The target was an ASCH domain-containing protein with this sequence: MKALSIMQPWAWLIVNGHKAIENRNWRCHYRGPVLIHAGKKVDTWARADLWRGRHPVTGAPIALDLPDAFDRGGIVGEAEIVDCVERSDDPWFVGRFGIVLRNARPLPFRPCKGALGFFEPKFEEA

The starting binder was an antibody Fv with these VH and VL sequences: VH: QVQLVQSGAEVKKPGSSVKVSCKASGGSFSDSIISWVRQAPGQGLEYLGWILPELDLAKYNEKFKGRVTITADKSTSTAYMELSSLRSEDTAVYYCAREKGAFPYAKGPFAYWGQGTMVTVSS VL: DVVMTQSPLSLPVTLGQPASISCRSSQSLSEDDSDPLLYWFQQRPGQSPRRLIYKVSERDSGVPDRFSGSGSGTDFTLKISRVEAEDVGVYYCMQLGEKTTTFGQGTKLEIK

The site comprised a helical stretch of the target, including T44, W45, W51 and R52, and the loops around it. VH covered R52 and the loop from G53 to A63, while VL lay along the helix and reached K41 and R72. Antibody residues are marked VH or VL here, unmarked residues belong to the target, and numbering is sequential along each chain. All structures and outcomes were computed, and none was tested in the laboratory. Each candidate was made from, and compared with, the best design so far, called the baseline.

The first candidate was VH S32G/L52I/A106E. VH S32 had grazed R54, VH L52 had rested on G53, and VH A106 had sat against W45. The predicted effect was strongly negative. The antibody could no longer be placed reliably. A charged glutamate may have fitted poorly beside the tryptophan ring, though any of the mutations could have contributed.

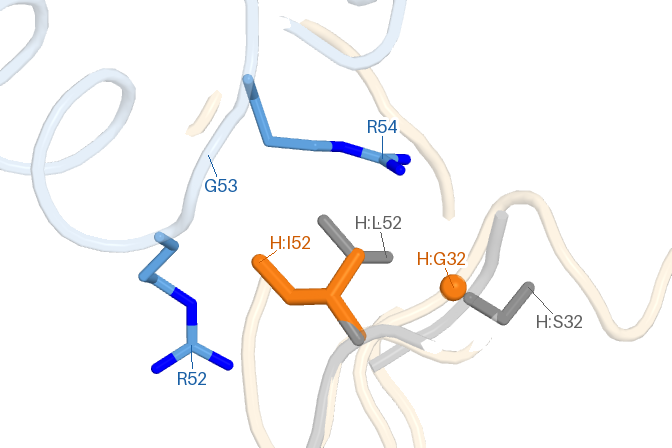
VH L52I/S32G is shown near target R52, G53 and R54, with old side chains gray, new ones orange and target residues blue. Only one of the repeated predictions is pictured each time, with dashes for its possible hydrogen bonds; the text counts only contacts that most of the models share.

The second candidate paired VH L55N with VL D35L. VH L55 had nestled among G53, P61, I62 and A63, while VL D35 had touched W45 and hydrogen-bonded through its backbone to T44 and W45. Predicted binding was much weaker, with no dependable structure. Plausibly, polar asparagine was a poor match for that largely nonpolar loop patch.

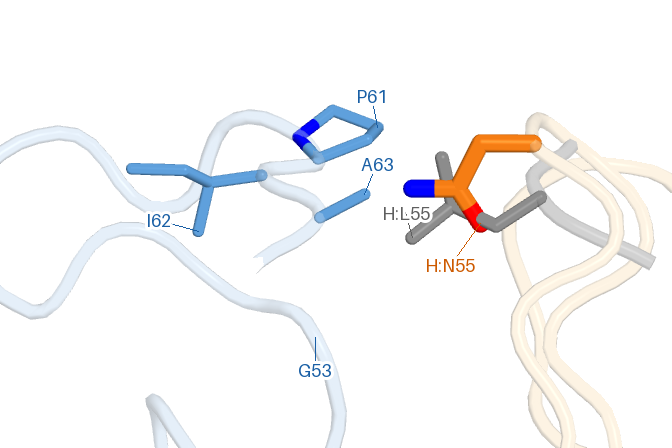
VH L55N is shown with target G53, P61, I62 and A63.

Next came VH W50E/E99Q with VL L96E. VH W50 and VL L96 had both pressed against R52, and VH E99 had formed a salt bridge with R54. The result was a large predicted loss, and the complex was poorly defined. Acids might seem natural partners for arginine, but these probably sacrificed packing along its long side chain, while glutamine removed the charge facing R54.

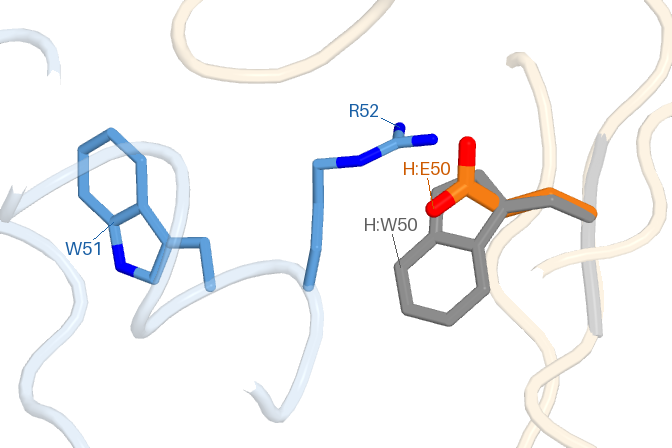
VH W50E is overlaid on the baseline pose beside target W51 and R52.

In the fourth candidate, VH I33Q/A106R replaced residues that had contacted R52 and W45, respectively. It was predicted to bind worse, and its new contacts were uncertain. Glutamine may have offered R52 a poorer packing surface, or the bulky new arginine may have crowded W45.

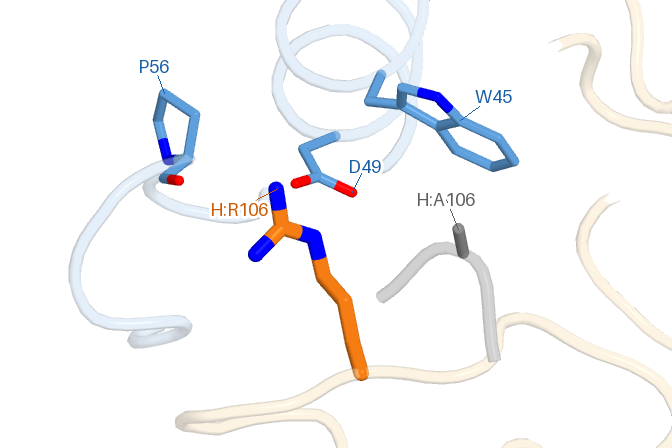
VH A106R is overlaid on the baseline pose near target W45, D49 and P56.

The fifth candidate was VL D33I/E98L. VL D33 had only brushed K41, whereas VL E98 had packed against W51 and hydrogen-bonded to it. Predicted binding was essentially unchanged, so the baseline stayed. The isoleucine remained at the edge of K41, the leucine lay against R47 and W51 with a backbone hydrogen bond to W51, and VL S34 gained a hydrogen bond to T44. These contacts may have offset the loss of the glutamate.

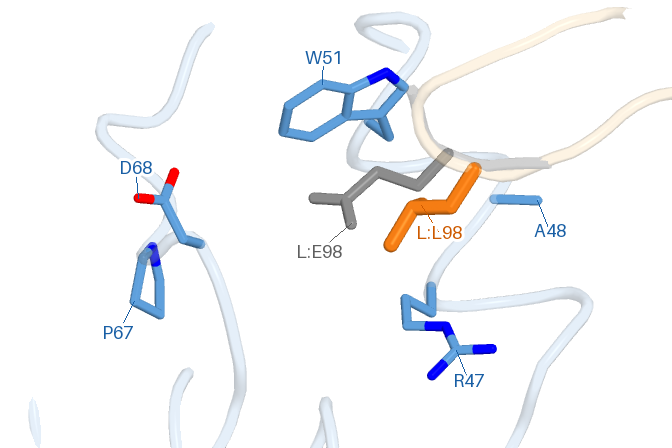
VL E98L is shown among target R47, A48, W51, P67 and D68.

The sixth candidate combined VH L52S/A106I with VL D35Y. VH L52 had met G53, VH A106 and VL D35 had met W45, and the VL D35 backbone had bonded to T44 and W45. The predicted effect was negative, and no clear binding arrangement emerged. Serine could have left a gap over G53, while the larger residues could have competed for room around W45.

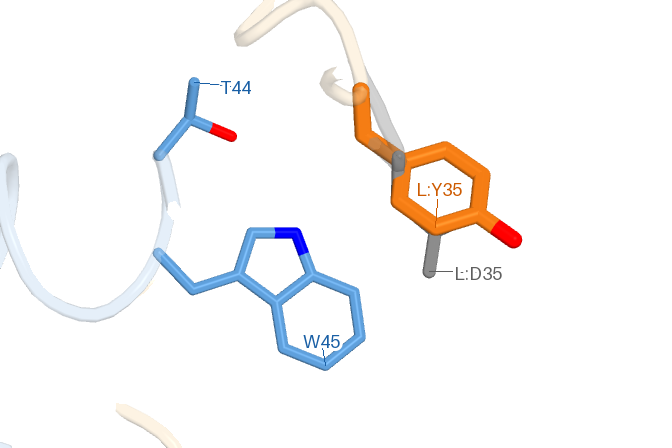
VL D35Y is shown beside target T44 and W45.

VH L52I was then combined with VL E31L/L96V. VH L52 had covered G53, VL E31 had made a salt bridge with R72, and VL L96 had leaned on R52. This candidate was predicted to bind far worse, in no reliable orientation. Losing the charge opposite R72 was one likely cost, and isoleucine and valine, which branch near the backbone, may have been poor substitutes for leucine.

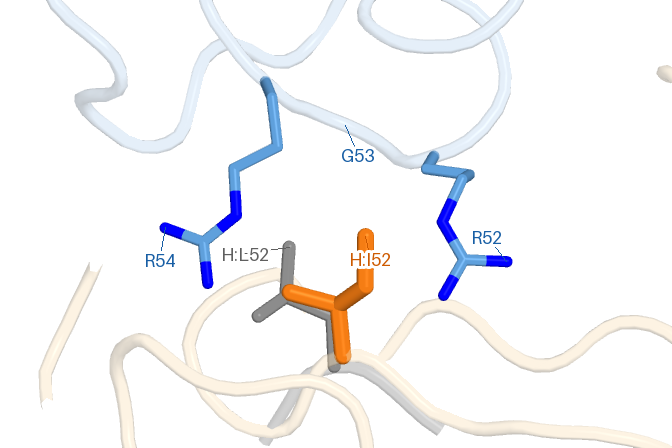
VH L52I is overlaid on the baseline pose near target R52, G53 and R54.

The eighth candidate carried VH E99Y and VL P36T. The glutamate had paired with R54, and the proline had made only glancing contact with W45. A large predicted loss followed, leaving the interface unresolved. Like glutamine earlier, tyrosine could not supply a salt bridge, which suggested that the charge mattered, although removing proline might also have loosened CDR-L1.

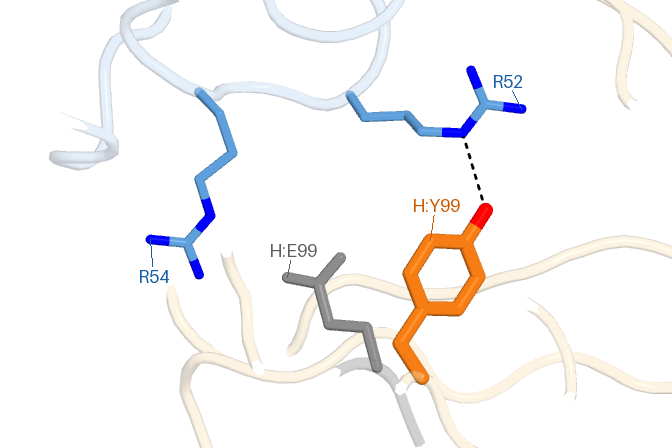
VH E99Y is shown with target R52 and R54.

The ninth candidate joined VH L57A to VL P36L/L96E. VH L57 and VL P36 had scarcely reached G53 and W45, respectively, while VL L96 had packed against R52. Predicted binding was far weaker, and the docking was uncertain. Every replacement of VL L96 had accompanied a large loss, consistent with a need for leucine there, though none was tested alone.

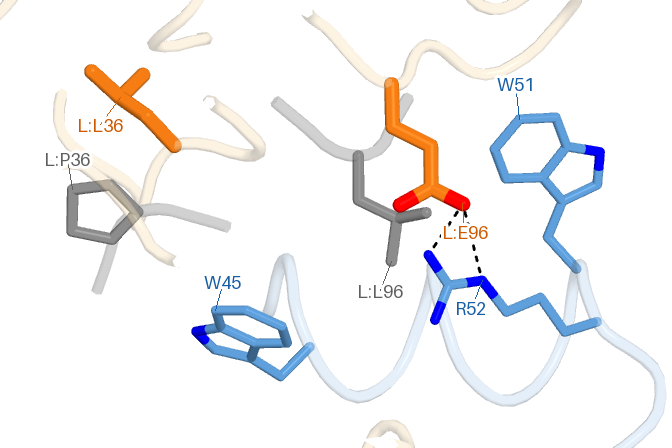
VL L96E/P36L is shown near target W45, W51 and R52.

The tenth candidate was VH L55K/F103Y/Y105T. The leucine had occupied the patch around P61, the phenylalanine had lain over P56, V57 and G59, and the tyrosine had touched D49. The predicted effect was negative. No trustworthy structure was available to explain it, but lysine on a nonpolar patch and the loss of a ring beside D49 were both possible costs.

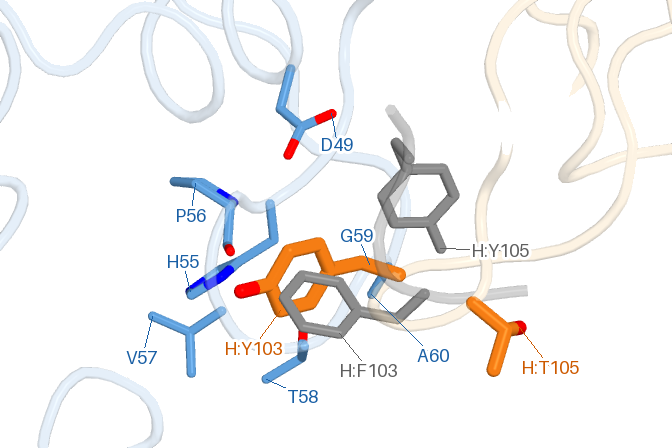
VH F103Y/Y105T is shown with target D49 and the loop from H55 to A60.

The eleventh candidate paired VH F103K with VL E98D. The phenylalanine had covered P56, V57 and G59, and the glutamate had held W51 through packing and a hydrogen bond. This design was predicted to bind better and became the baseline, carrying both mutations forward. VL D98 formed a salt bridge with R47, and the VL G97 backbone bonded to R52. VH K103 had no consistent partner, and VH A106 and VL D35 stopped packing against W45. The shorter acid may have suited R47, but its effect could not be separated from the lysine's.

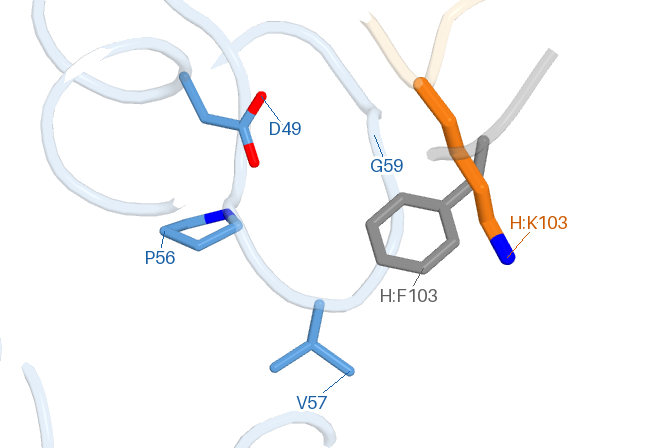
VH F103K is shown near target D49, P56, V57 and G59.

From that baseline came VH I33E/L55I with VL D98L. VH I33 had contacted R52, VH L55 had filled the P61 patch, and VL D98 had paired with R47. The predicted effect was strongly negative, with no credible placement. Leucine had been tolerated at VL position 98 in the fifth candidate, so suspicion fell partly on the VH mutations, although here it also removed a salt bridge.

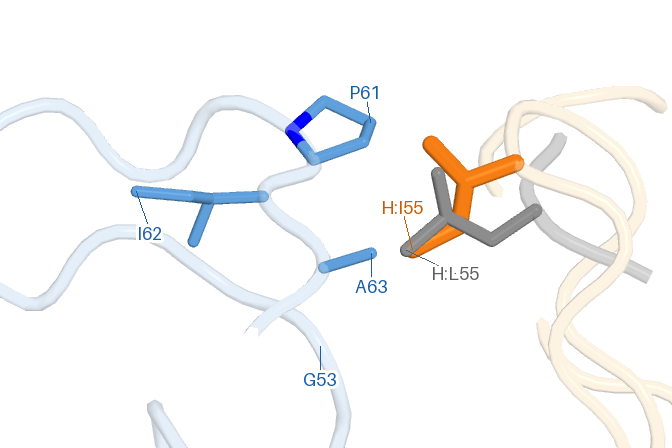
VH L55I is shown against target G53, P61, I62 and A63.

The thirteenth candidate was VH L52V/Y105A with VL E31D. In this baseline VH L52 touched G53, VH Y105 touched W45, and VL E31 lay on T44 and paired with R47. Predicted binding was weaker. The valine met P61, the alanine had no lasting contact, and the aspartate only skimmed V42, R47 and R72. VH E99 gained a salt bridge with R52 but approached the like-charged D49, and VL D33 lost one with K41. The shorter side chains probably lacked the necessary reach.

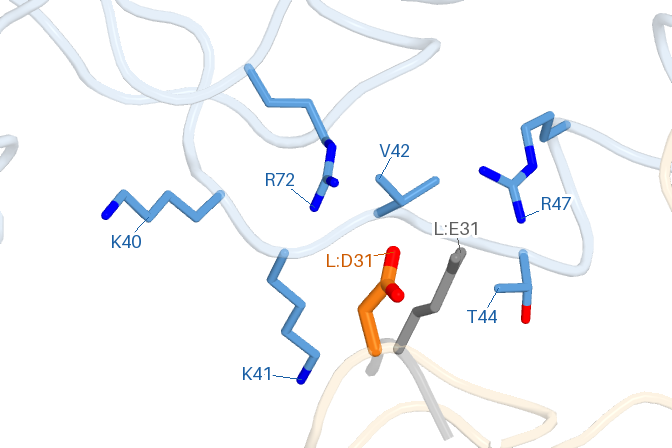
VL E31D is shown among target K40, K41, V42, T44, R47 and R72.

VL D35E/D98E then lengthened two acids. The first had bonded to W45 through its backbone, and the second had paired with R47. The predicted effect was about neutral, and the baseline was kept. The VL E35 backbone bonded to T44, and VL E98 returned to W51. New packing by VL D32 on K40 and VL L37 on T44 may have balanced the lost salt bridges to R47 and K41.

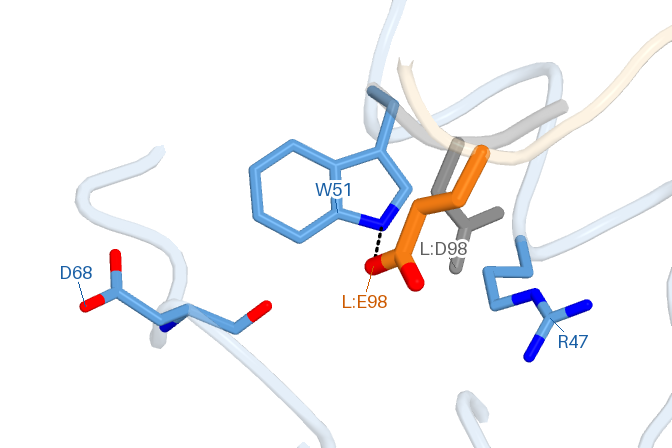
VL D98E is shown with target R47, W51 and D68.

The fifteenth candidate was VL D32H/D35E/G97Y. VL D32 had packed against and hydrogen-bonded to T44, while the backbones of VL D35 and VL G97 had bonded to W45 and R52, respectively. There was a predicted gain, and all three mutations entered the baseline. The histidine bonded to the V42 backbone and touched D43, the glutamate kept the W45 bond, and the tyrosine covered T44 while its backbone bonded to R47. Elsewhere, VH K103 reached the V57 backbone and VL E31 switched from R47 to R72. The benefit may have been spread across this rearranged network.

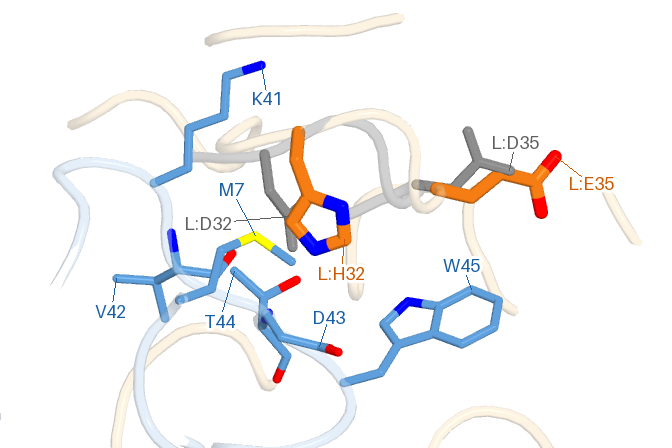
VL D32H/D35E is shown near target M7 and the stretch from K41 to W45.

The sixteenth candidate restored two starting residues through VH K103F and VL D98E. The lysine had run along V57, T58 and G59, bonding to the V57 backbone, while the aspartate had only grazed W51 and R52. It was predicted to bind worse. The phenylalanine covered P56 through G59, the glutamate made a salt bridge with R47 and a backbone bond to R52, and VL Y97 left T44. The contacts did not clearly explain the loss, though this loop may have favored lysine's hydrogen bond over aromatic packing.

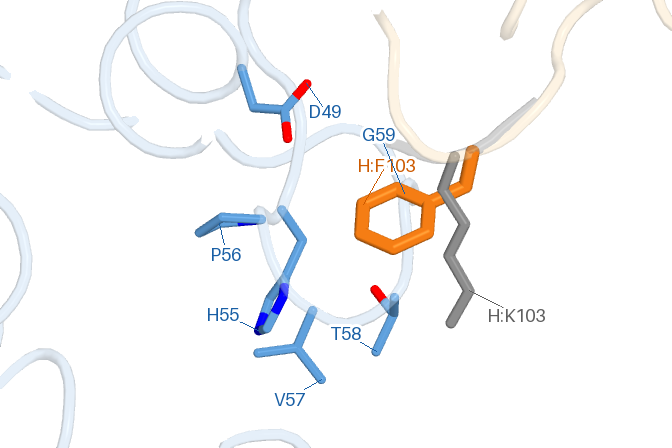
VH K103F is shown with target D49 and the loop from H55 to G59.

The seventeenth candidate was VL H32D/Y39W/Y97G. VL H32 had engaged V42 and D43, VL Y39 had lacked a regular target partner, and VL Y97 had engaged T44 and R47. Predicted binding was stronger, making this the new baseline. The antibody shifted on the target, with VL W39 against W45 and VL D32 touching K40 and forming a salt bridge with R72. VL G97 made no persistent contact, and VH E99 paired with R52. Because the other two mutations were reversions, the new tryptophan was a plausible contributor, but it was never tested alone.

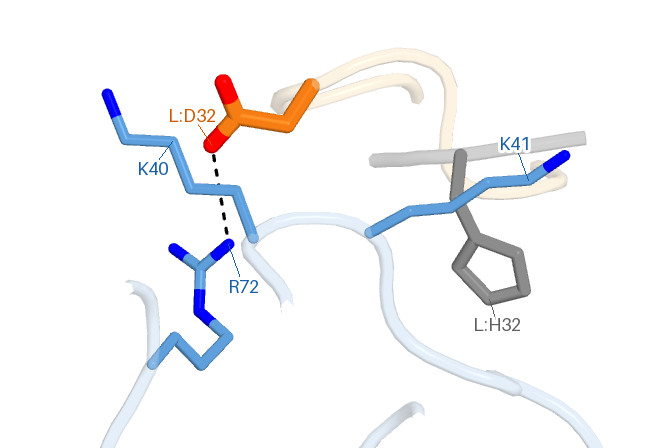
VL H32D is shown near target K40, K41 and R72, with the previous binder overlaid on the new pose.

That candidate was the best overall, differing from the start by VH F103K and VL D35E/Y39W/E98D. It was predicted to bind far better than the starting antibody, with moderate confidence in the modelled interface. Its sequences were: VH: QVQLVQSGAEVKKPGSSVKVSCKASGGSFSDSIISWVRQAPGQGLEYLGWILPELDLAKYNEKFKGRVTITADKSTSTAYMELSSLRSEDTAVYYCAREKGAKPYAKGPFAYWGQGTMVTVSS VL: DVVMTQSPLSLPVTLGQPASISCRSSQSLSEDDSEPLLWWFQQRPGQSPRRLIYKVSERDSGVPDRFSGSGSGTDFTLKISRVEAEDVGVYYCMQLGDKTTTFGQGTKLEIK

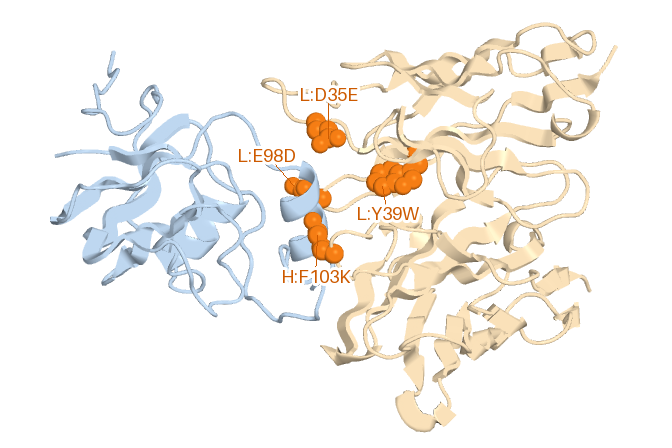
The whole final complex is shown with the target pale blue, the binder pale orange and side chains that differ from the start as orange spheres.

Taken together, the predictions favored hydrophobic packing supported by acids facing the target's arginines. VH I33 and VH W50 supplied the surface for R52, and leucines at VH positions 52 and 55 covered the patch around G53 and P61. On the helix, VL L37, VL W39 and VL K55 gathered around W45. The favored acids were VH E99 opposite R52, VL E31 and VL D32 opposite R72, and VL D98 opposite R47. Lysines answered the target's own acids, with VL K99 at D68 and VH K103 at D49, where it also bonded to the P56 backbone.

The predictions disfavored designs that made the packing residues polar, exchanged the contact leucines, including VL L96, for isoleucine or valine, or removed the charge from VH E99 or VL E31. Shortening VL E31 or VH Y105, enlarging VH A106 and replacing VL P36 also accompanied predicted losses, as did leucine or tyrosine at VL position 35, where either acid was tolerated. Since every candidate carried several mutations, these preferences remained inferences from combinations.